# Designing a minibinder against polyhydroxyalkanoic acid synthase

The target is polyhydroxyalkanoic acid synthase from Planctomycetota, possibly a single domain of it.

Target sequence: MPAFKTEVPHSLGKDAATQRLKDFLDRIAEHYKDQISHLEGDWDENVLTFSLTTYGFTITGKLTVEEDAARVEGQLPLAAVAFRGRIEQSIADELRQELERPA

Starting binder: QRATRVRDGGRERFVFEFPPPPLTREFRARARAAFRRFRREEPPPPGSYFGQFLDLLEIAAFRLLEQ

Predicted complex (target, then binder):
Amino acid sequence: MPAFKTEVPHSLGKDAATQRLKDFLDRIAEHYKDQISHLEGDWDENVLTFSLTTYGFTITGKLTVEEDAARVEGQLPLAAVAFRGRIEQSIADELRQELERPA
Amino acid sequence: QRATRVRDGGRERFVFEFPPPPLTREFRARARAAFRRFRREEPPPPGSYFGQFLDLLEIAAFRLLEQ
């Protein structure tokens, strides 16, 4: 399966960034509920294993929150591989925006 | 719409389930618009980057339906 990955820096520290991303995922689920059918995650401390299903596609991956960066890696359906670069950038931009928000 | 959240020590699990989005003419219109923005290399508005990610998946789904 085609892989994707991206990394964004932050200055929040691991625990604060992790909590912020947990809250962020709740907001994402509510805001985009008309475009997704399934969003599932399993946080083990600072590491999220996730699965998102939309339009019949399932995207899986892992988000790892470090002291000064957050990394996402996962698998794309073959139909979406042509858009990998744009998908990586969109995820990176969203994470950057969320982690740069004032407290 | 169904949401569950379970916490177990240092682990936390969640599941959100929603009705699947219908493949309607609104979906096709959104997919075409998203594809035009993609081809023009337009950035999304601020606060909509996750929406752009979903748009790209819509484009992929729309292209499969045309095959």

All structures and binding outcomes here are computed, and none has been measured.

## The binder's helices and adjoining loops

Step 1 changes the binder's loop residue Pro21 to Ile, Phe38 to Lys in helix 1, and Ala61 to His in helix 2: predicted binding deteriorates. The original residues pack against target Gln35 and Tyr55, Phe83 and Arg86, and Phe57, respectively. The variant has no reliable pose, so the cause is unresolved. The starting binder remains the working design, which is replaced only when a step improves on it.

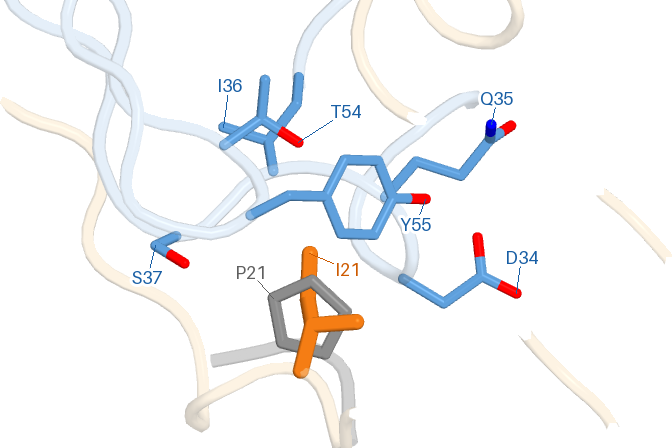
Pro21 to Ile near target Gln35 and Tyr55, with the old side chain gray, the new one orange and target residues blue. Only one of the repeated predictions is pictured each time, with dashes for its possible hydrogen bonds; the text counts only contacts that most of the models share.

Step 2 changes Leu54 to Ile, Leu57 to Arg and Glu58 to Arg, all in helix 2. The modelled interface is far worse than the working design's. Leu54 rests on target Tyr32 and Gln35, Leu57 on target Thr54, Phe57 and Ile59, and Glu58 hydrogen-bonds to target Tyr55. No dependable pose emerges, but placing a charge in the largely nonpolar site of Leu57 is plausibly costly.

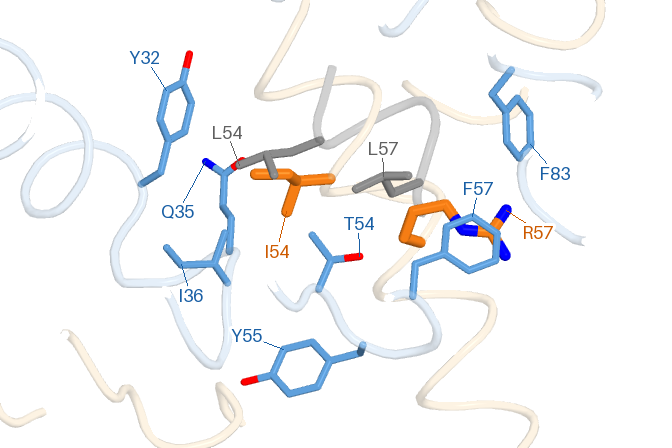
Leu57 to Arg and Leu54 to Ile, with target Tyr32, Gln35, Thr54 and Phe57.

In step 3, the Leu23 to Met variant is predicted to perform on par with the working design. This loop leucine has no stable target contact, and methionine only grazes target Tyr55.

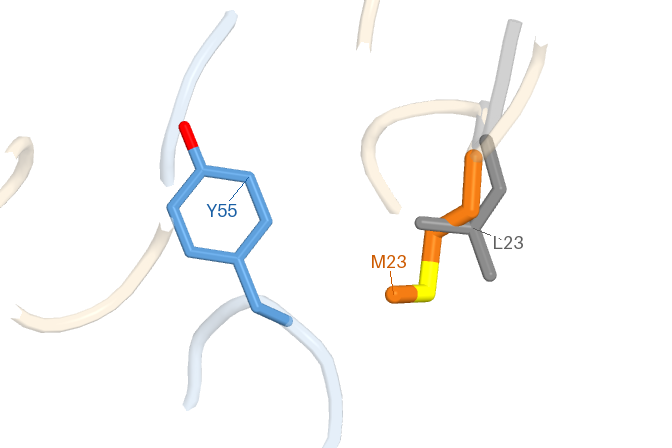
Leu23 to Met beside target Tyr55.

With Phe27 to Gly, Gly47 to Ser and Arg63 to Tyr in step 4, predicted affinity is essentially neither gained nor lost. Helix 1 gives up the packing of Phe27 on target Tyr55, loop position 47 loses its backbone hydrogen bond to target Gln97, and position 63 in helix 2 no longer brushes target Phe83. Binder Leu23 and Phe35 now reach target Tyr55 and Phe83, respectively, perhaps compensating.

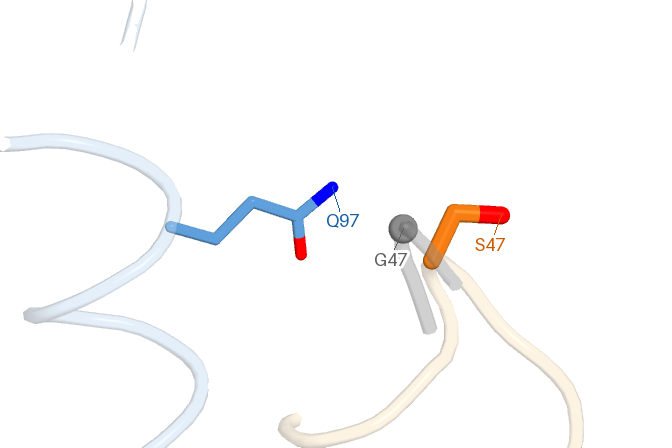
Gly47 to Ser beside target Gln97.

Step 5 changes Glu42 to Asp, Leu57 to Tyr and Leu64 to Ile: predicted binding deteriorates sharply, leaving no trustworthy pose. Loop residue Glu42 has no lasting contact, while Leu64, late in helix 2, lies on target Phe57 and Ala79. Tyrosine at binder position 57 may bury a hydroxyl without a partner, although the changes cannot be separated.

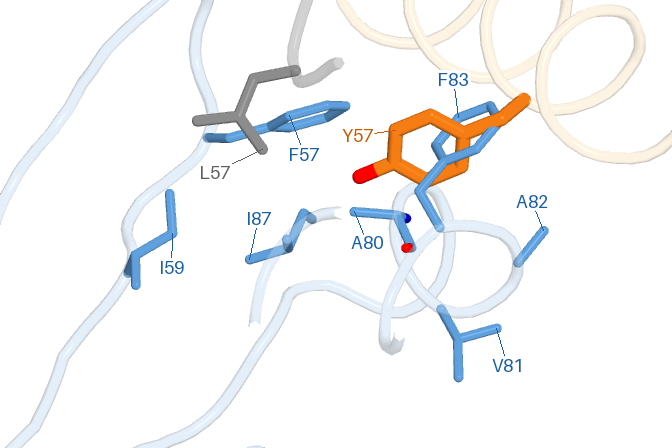
Leu57 to Tyr laid onto the earlier design's pose, with target Phe57, Ile59, Ala80 and Ile87.

## The paired strand and the helical face

Step 6 changes Phe14 to Lys, Leu54 to Val and Leu57 to His. The computed interface is much poorer, and the pose is uncertain. Phe14 sits in strand 2, which pairs with a target strand, and its contacts include target Leu25, Leu39, Trp43 and Leu48. Lysine and histidine probably suit their nonpolar sites badly, and valine offers less packing surface than leucine.

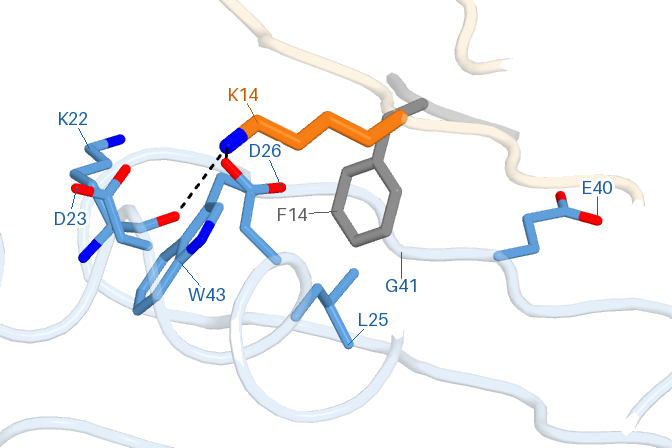
Phe14 to Lys, with target Leu25, Gly41 and Trp43.

In step 7, the Phe38 to Ser variant is expected to bind about as well as the working design. Serine loses the ring's packing on target Phe83 and Arg86, and small contacts shift elsewhere. This helix 1 contact therefore appears dispensable.

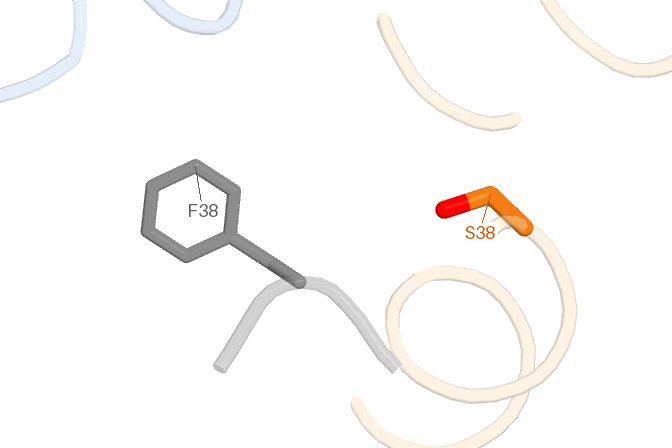
Phe38 to Ser, with the old binder laid onto the new pose and no target residue close enough to draw.

After Gly10 to Asp, Leu56 to Asp and Phe62 to Tyr in step 8, modelled affinity is about unchanged. Asp10, in the hairpin loop, keeps the backbone hydrogen bond to target Glu45 but brings like charges together. In helix 2, Asp56 loses target Ile87, retains target Phe83 and forms a salt bridge with target Arg86, which may offset the lost packing. Position 62 makes no steady contact either way.

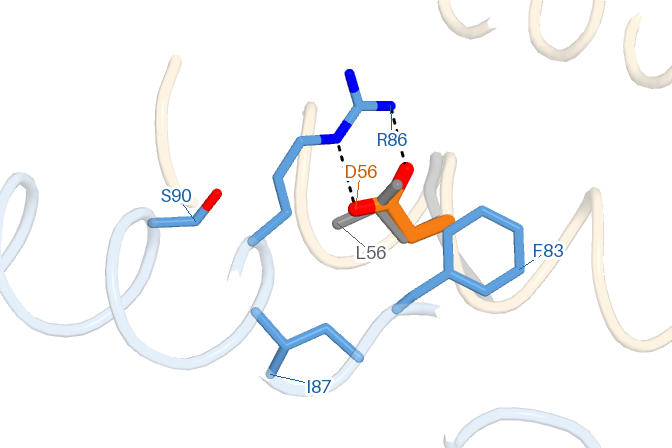
Leu56 to Asp, with target Phe83, Arg86 and Ile87.

Step 9 changes Val15 to Asn, Phe16 to Leu and Phe53 to Gln: predicted binding weakens, and the variant cannot be placed reliably. In strand 2, Val15 packs on target Glu40 and Phe16 on target Ala29 and Leu39. Phe53 in helix 2 meets target Leu52, Ile87 and Ile91, a greasy surface that likely disfavors an amide.

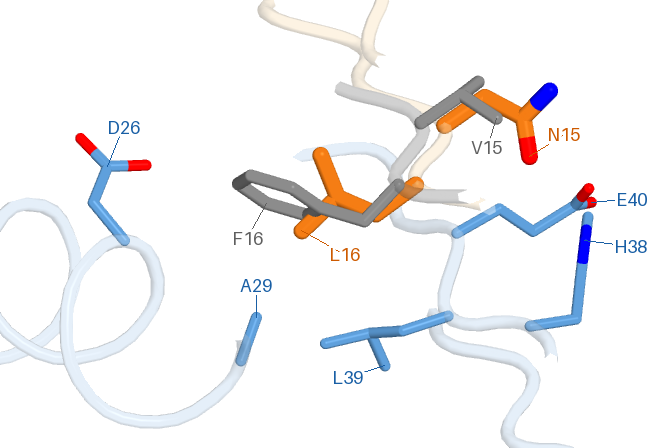
Phe16 to Leu and Val15 to Asn, with target Ala29, Leu39 and Glu40.

Step 10 changes Glu42 to Tyr, Leu54 to Met and Ile59 to Leu. The predicted interface is far worse, with no settled pose to explain it. Ile59 in helix 2 originally touches target Phe83. All three replacements of Leu54 accompany large losses, suggesting a shape-sensitive site beside target Tyr32, though none is tested alone.

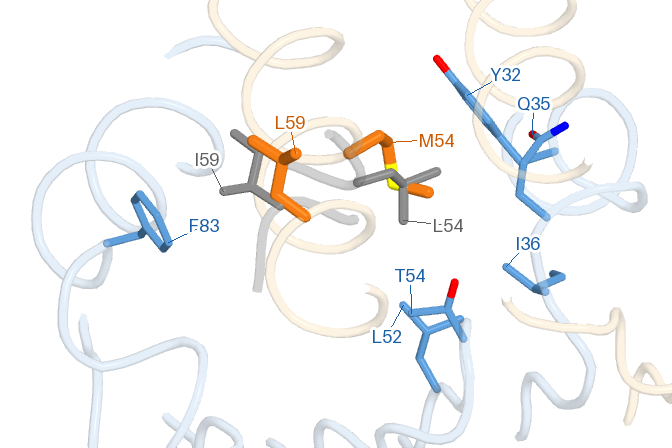
Leu54 to Met and Ile59 to Leu, with target Tyr32, Gln35 and Phe83.

In step 11, the variant with Gln1 to Asn, Phe18 to Arg and Tyr49 to Ala is predicted to perform worse. Terminal Gln1 only skims the target, but Phe18 in strand 2 covers target Ala29, Lys33 and Ile36, and Tyr49 in helix 2 lies along target Asp93, Glu94 and Gln97. Removing two rings may be responsible, but the pose is too uncertain to tell.

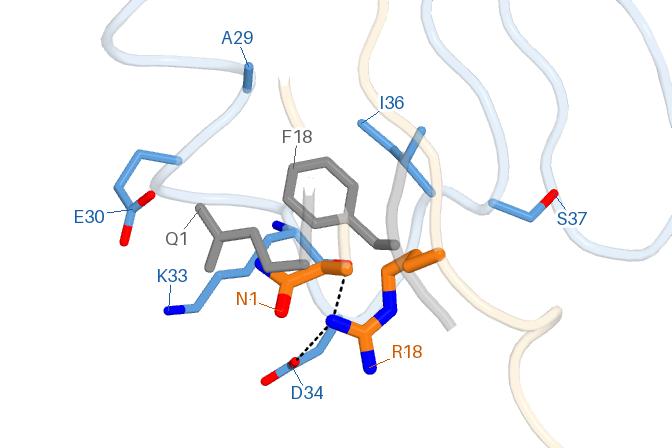
Phe18 to Arg and Gln1 to Asn, with target Ala29, Glu30, Lys33 and Ile36.

## Along the second helix

As a result of Arg11 to Glu, Tyr49 to Phe and Leu64 to Met in step 12, predicted affinity is lost. In strand 2, a salt bridge to target Asp42 gives way to likely repulsion from target Asp42 and Asp44. Phe49 keeps its packing but loses the backbone hydrogen bond to target Glu94, while Met64 retains the leucine's contacts. The charge reversal is a plausible cause.

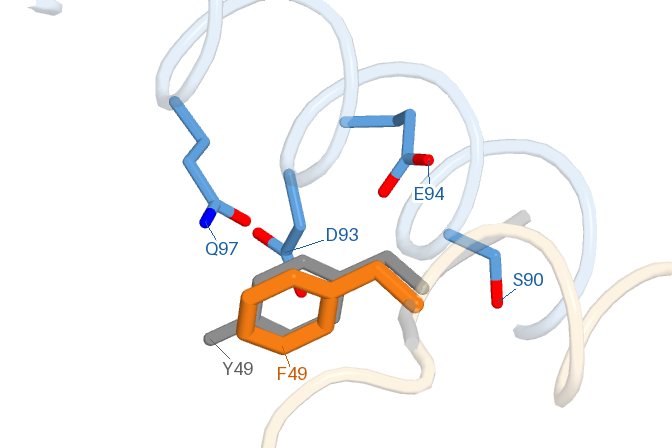
Tyr49 to Phe, with target Asp93, Glu94 and Gln97.

Step 13 changes Tyr49 to Ala, Ile59 to Val and Ala60 to Leu: computed binding declines. Ala49 no longer reaches target Gln97, and Val59 loses target Phe83. Leu60 keeps target Phe57, Ala80 and Phe83 but not Ala79. Hydrogen bonds to target Ser90 and Gln97 also disappear, so the loss may be spread along the helix.

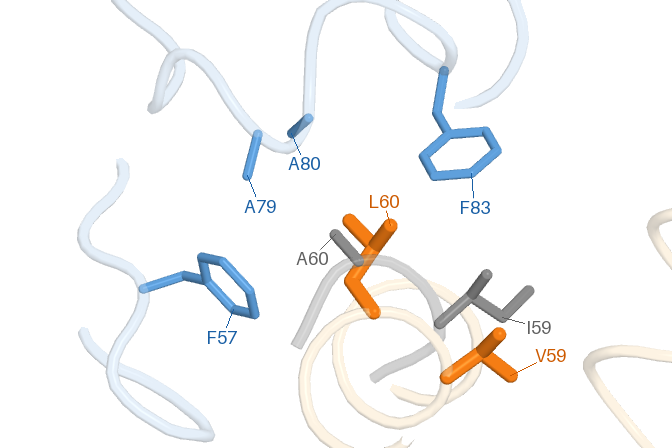
Ala60 to Leu and Ile59 to Val, with target Phe57, Ala79, Ala80 and Phe83.

Step 14 changes only Glu58 to Arg. The modelled interface is better, and the variant becomes the working design. Arginine preserves the packing and hydrogen bond with target Tyr55 and adds a hydrogen bond to target Gln35, probably through its longer reach and several donor groups. The loss in step 2 thus likely came from the accompanying changes.

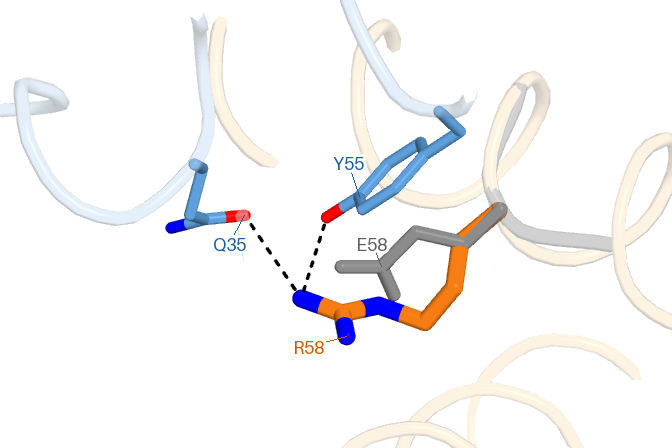
Glu58 to Arg, with target Gln35 and Tyr55.

In step 15, the variant with Phe38 to Leu, Leu57 to Phe and Ala60 to Leu is predicted to outperform the working design, and all three changes are kept. Binder Phe57 retains target Thr54, Phe57 and Ile59 and also reaches target Pro77, Ala80 and Ile87. Leu38 and Leu60 keep their predecessors' partners. Fuller packing by a ring without the polar groups of tyrosine or histidine is a reasonable explanation, though it is not isolated.

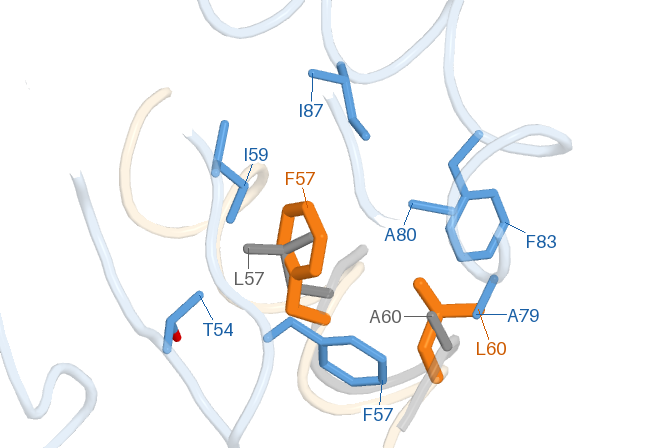
Leu57 to Phe and Ala60 to Leu, with target Thr54, Phe57, Ile59, Ala80 and Ile87.

## The hairpin and both helices

With Gln1 to Asn, Glu12 to Met and Ala29 to Arg in step 16, predicted affinity is gained, and this variant becomes the working design. Met12 in strand 2 trades a salt bridge with target Lys22 for packing on target Trp43, keeping its backbone pairing. Asn1 loses the hydrogen bonds that Gln1 had by now formed with target Glu30 and Lys33, and position 29 in helix 1 stays out of contact. These contacts do not clearly explain the gain.

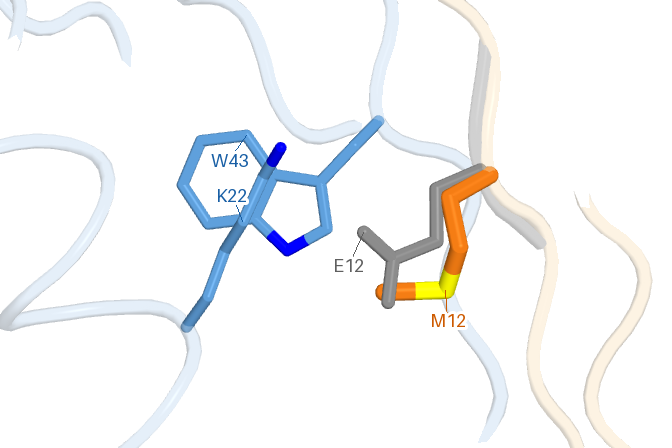
Glu12 to Met, with target Lys22 and Trp43.

Step 17 changes Phe16 to Val, Tyr49 to Ala and Leu56 to Ile: predicted binding deteriorates. Val16 keeps its backbone pairing but no longer packs on target Ala29 and Leu39. Ala49 loses target Gln97 and the hydrogen bond to target Glu94, whereas Ile56 preserves the leucine's contacts. The two missing rings are the likelier causes.

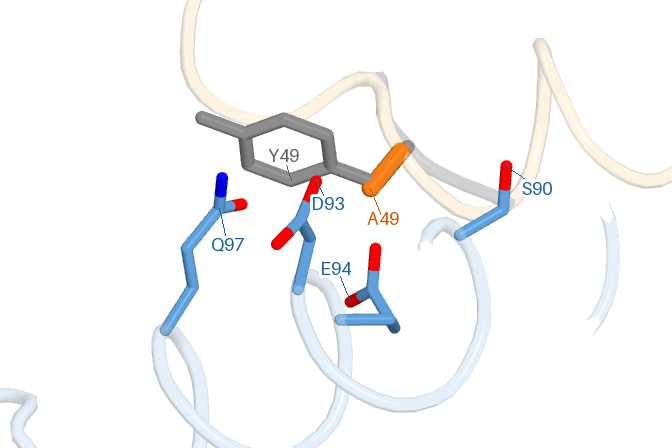
Tyr49 to Ala, with target Asp93, Glu94 and Gln97.

Step 18 changes Ala3 to Arg, Met12 to Glu and Phe18 to Tyr. The computed interface is about equal to the working design's, so the changes are not kept. Arg3 in strand 1 adds a salt bridge to target Glu30, Glu12 regains target Lys22, and Tyr18 swaps packing on target Ala29 for a hydrogen bond to its backbone. These exposed polar contacts may gain little against competing water.

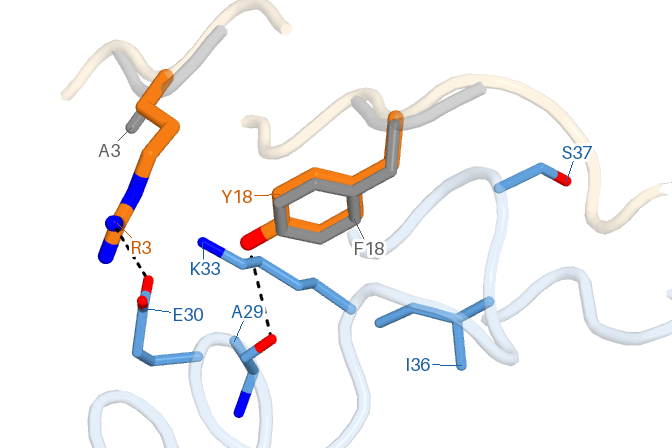
Phe18 to Tyr and Ala3 to Arg, with target Ala29, Glu30, Lys33 and Ile36.

## The complete interface

The best design comes from step 16 and carries Asn1, Met12, Arg29, Leu38, Phe57, Arg58 and Leu60. It has a confidently modelled interface and is predicted to bind far better than the starting binder.

Final binder: NRATRVRDGGRMRFVFEFPPPPLTREFRRRARAAFRRLRREEPPPPGSYFGQFLDLFRILAFRLLEQ

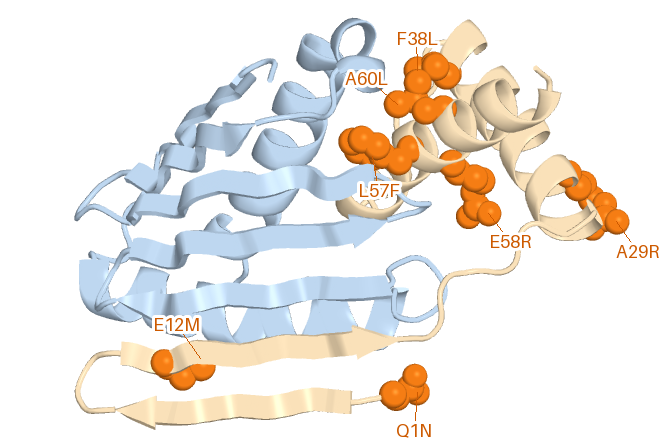
The final complex, with the target pale blue, the binder pale orange and side chains that differ from the start as orange spheres.

The predictions favor a binder that pairs one strand with target residues Ser37 to Glu45 and lays a helix across the adjacent nonpolar surface. The strand appears to need rings at binder positions 14, 16 and 18, with Arg11 facing target Asp42 and Asp44. On the helix, they favor Tyr49, Phe53, Leu54 and a large nonpolar side chain such as Phe at 57. Arg58, bridging target Gln35 and Tyr55, is the only improvement shown by a change made alone. Binder positions 23, 38 and 56 appear tolerant.

Although the evidence comes from combined changes, the predictions argue against polar or charged groups at binder positions 14, 53 and 57, an acid at 11, smaller side chains at 16 and 49, and replacing Leu54 even with a similar residue.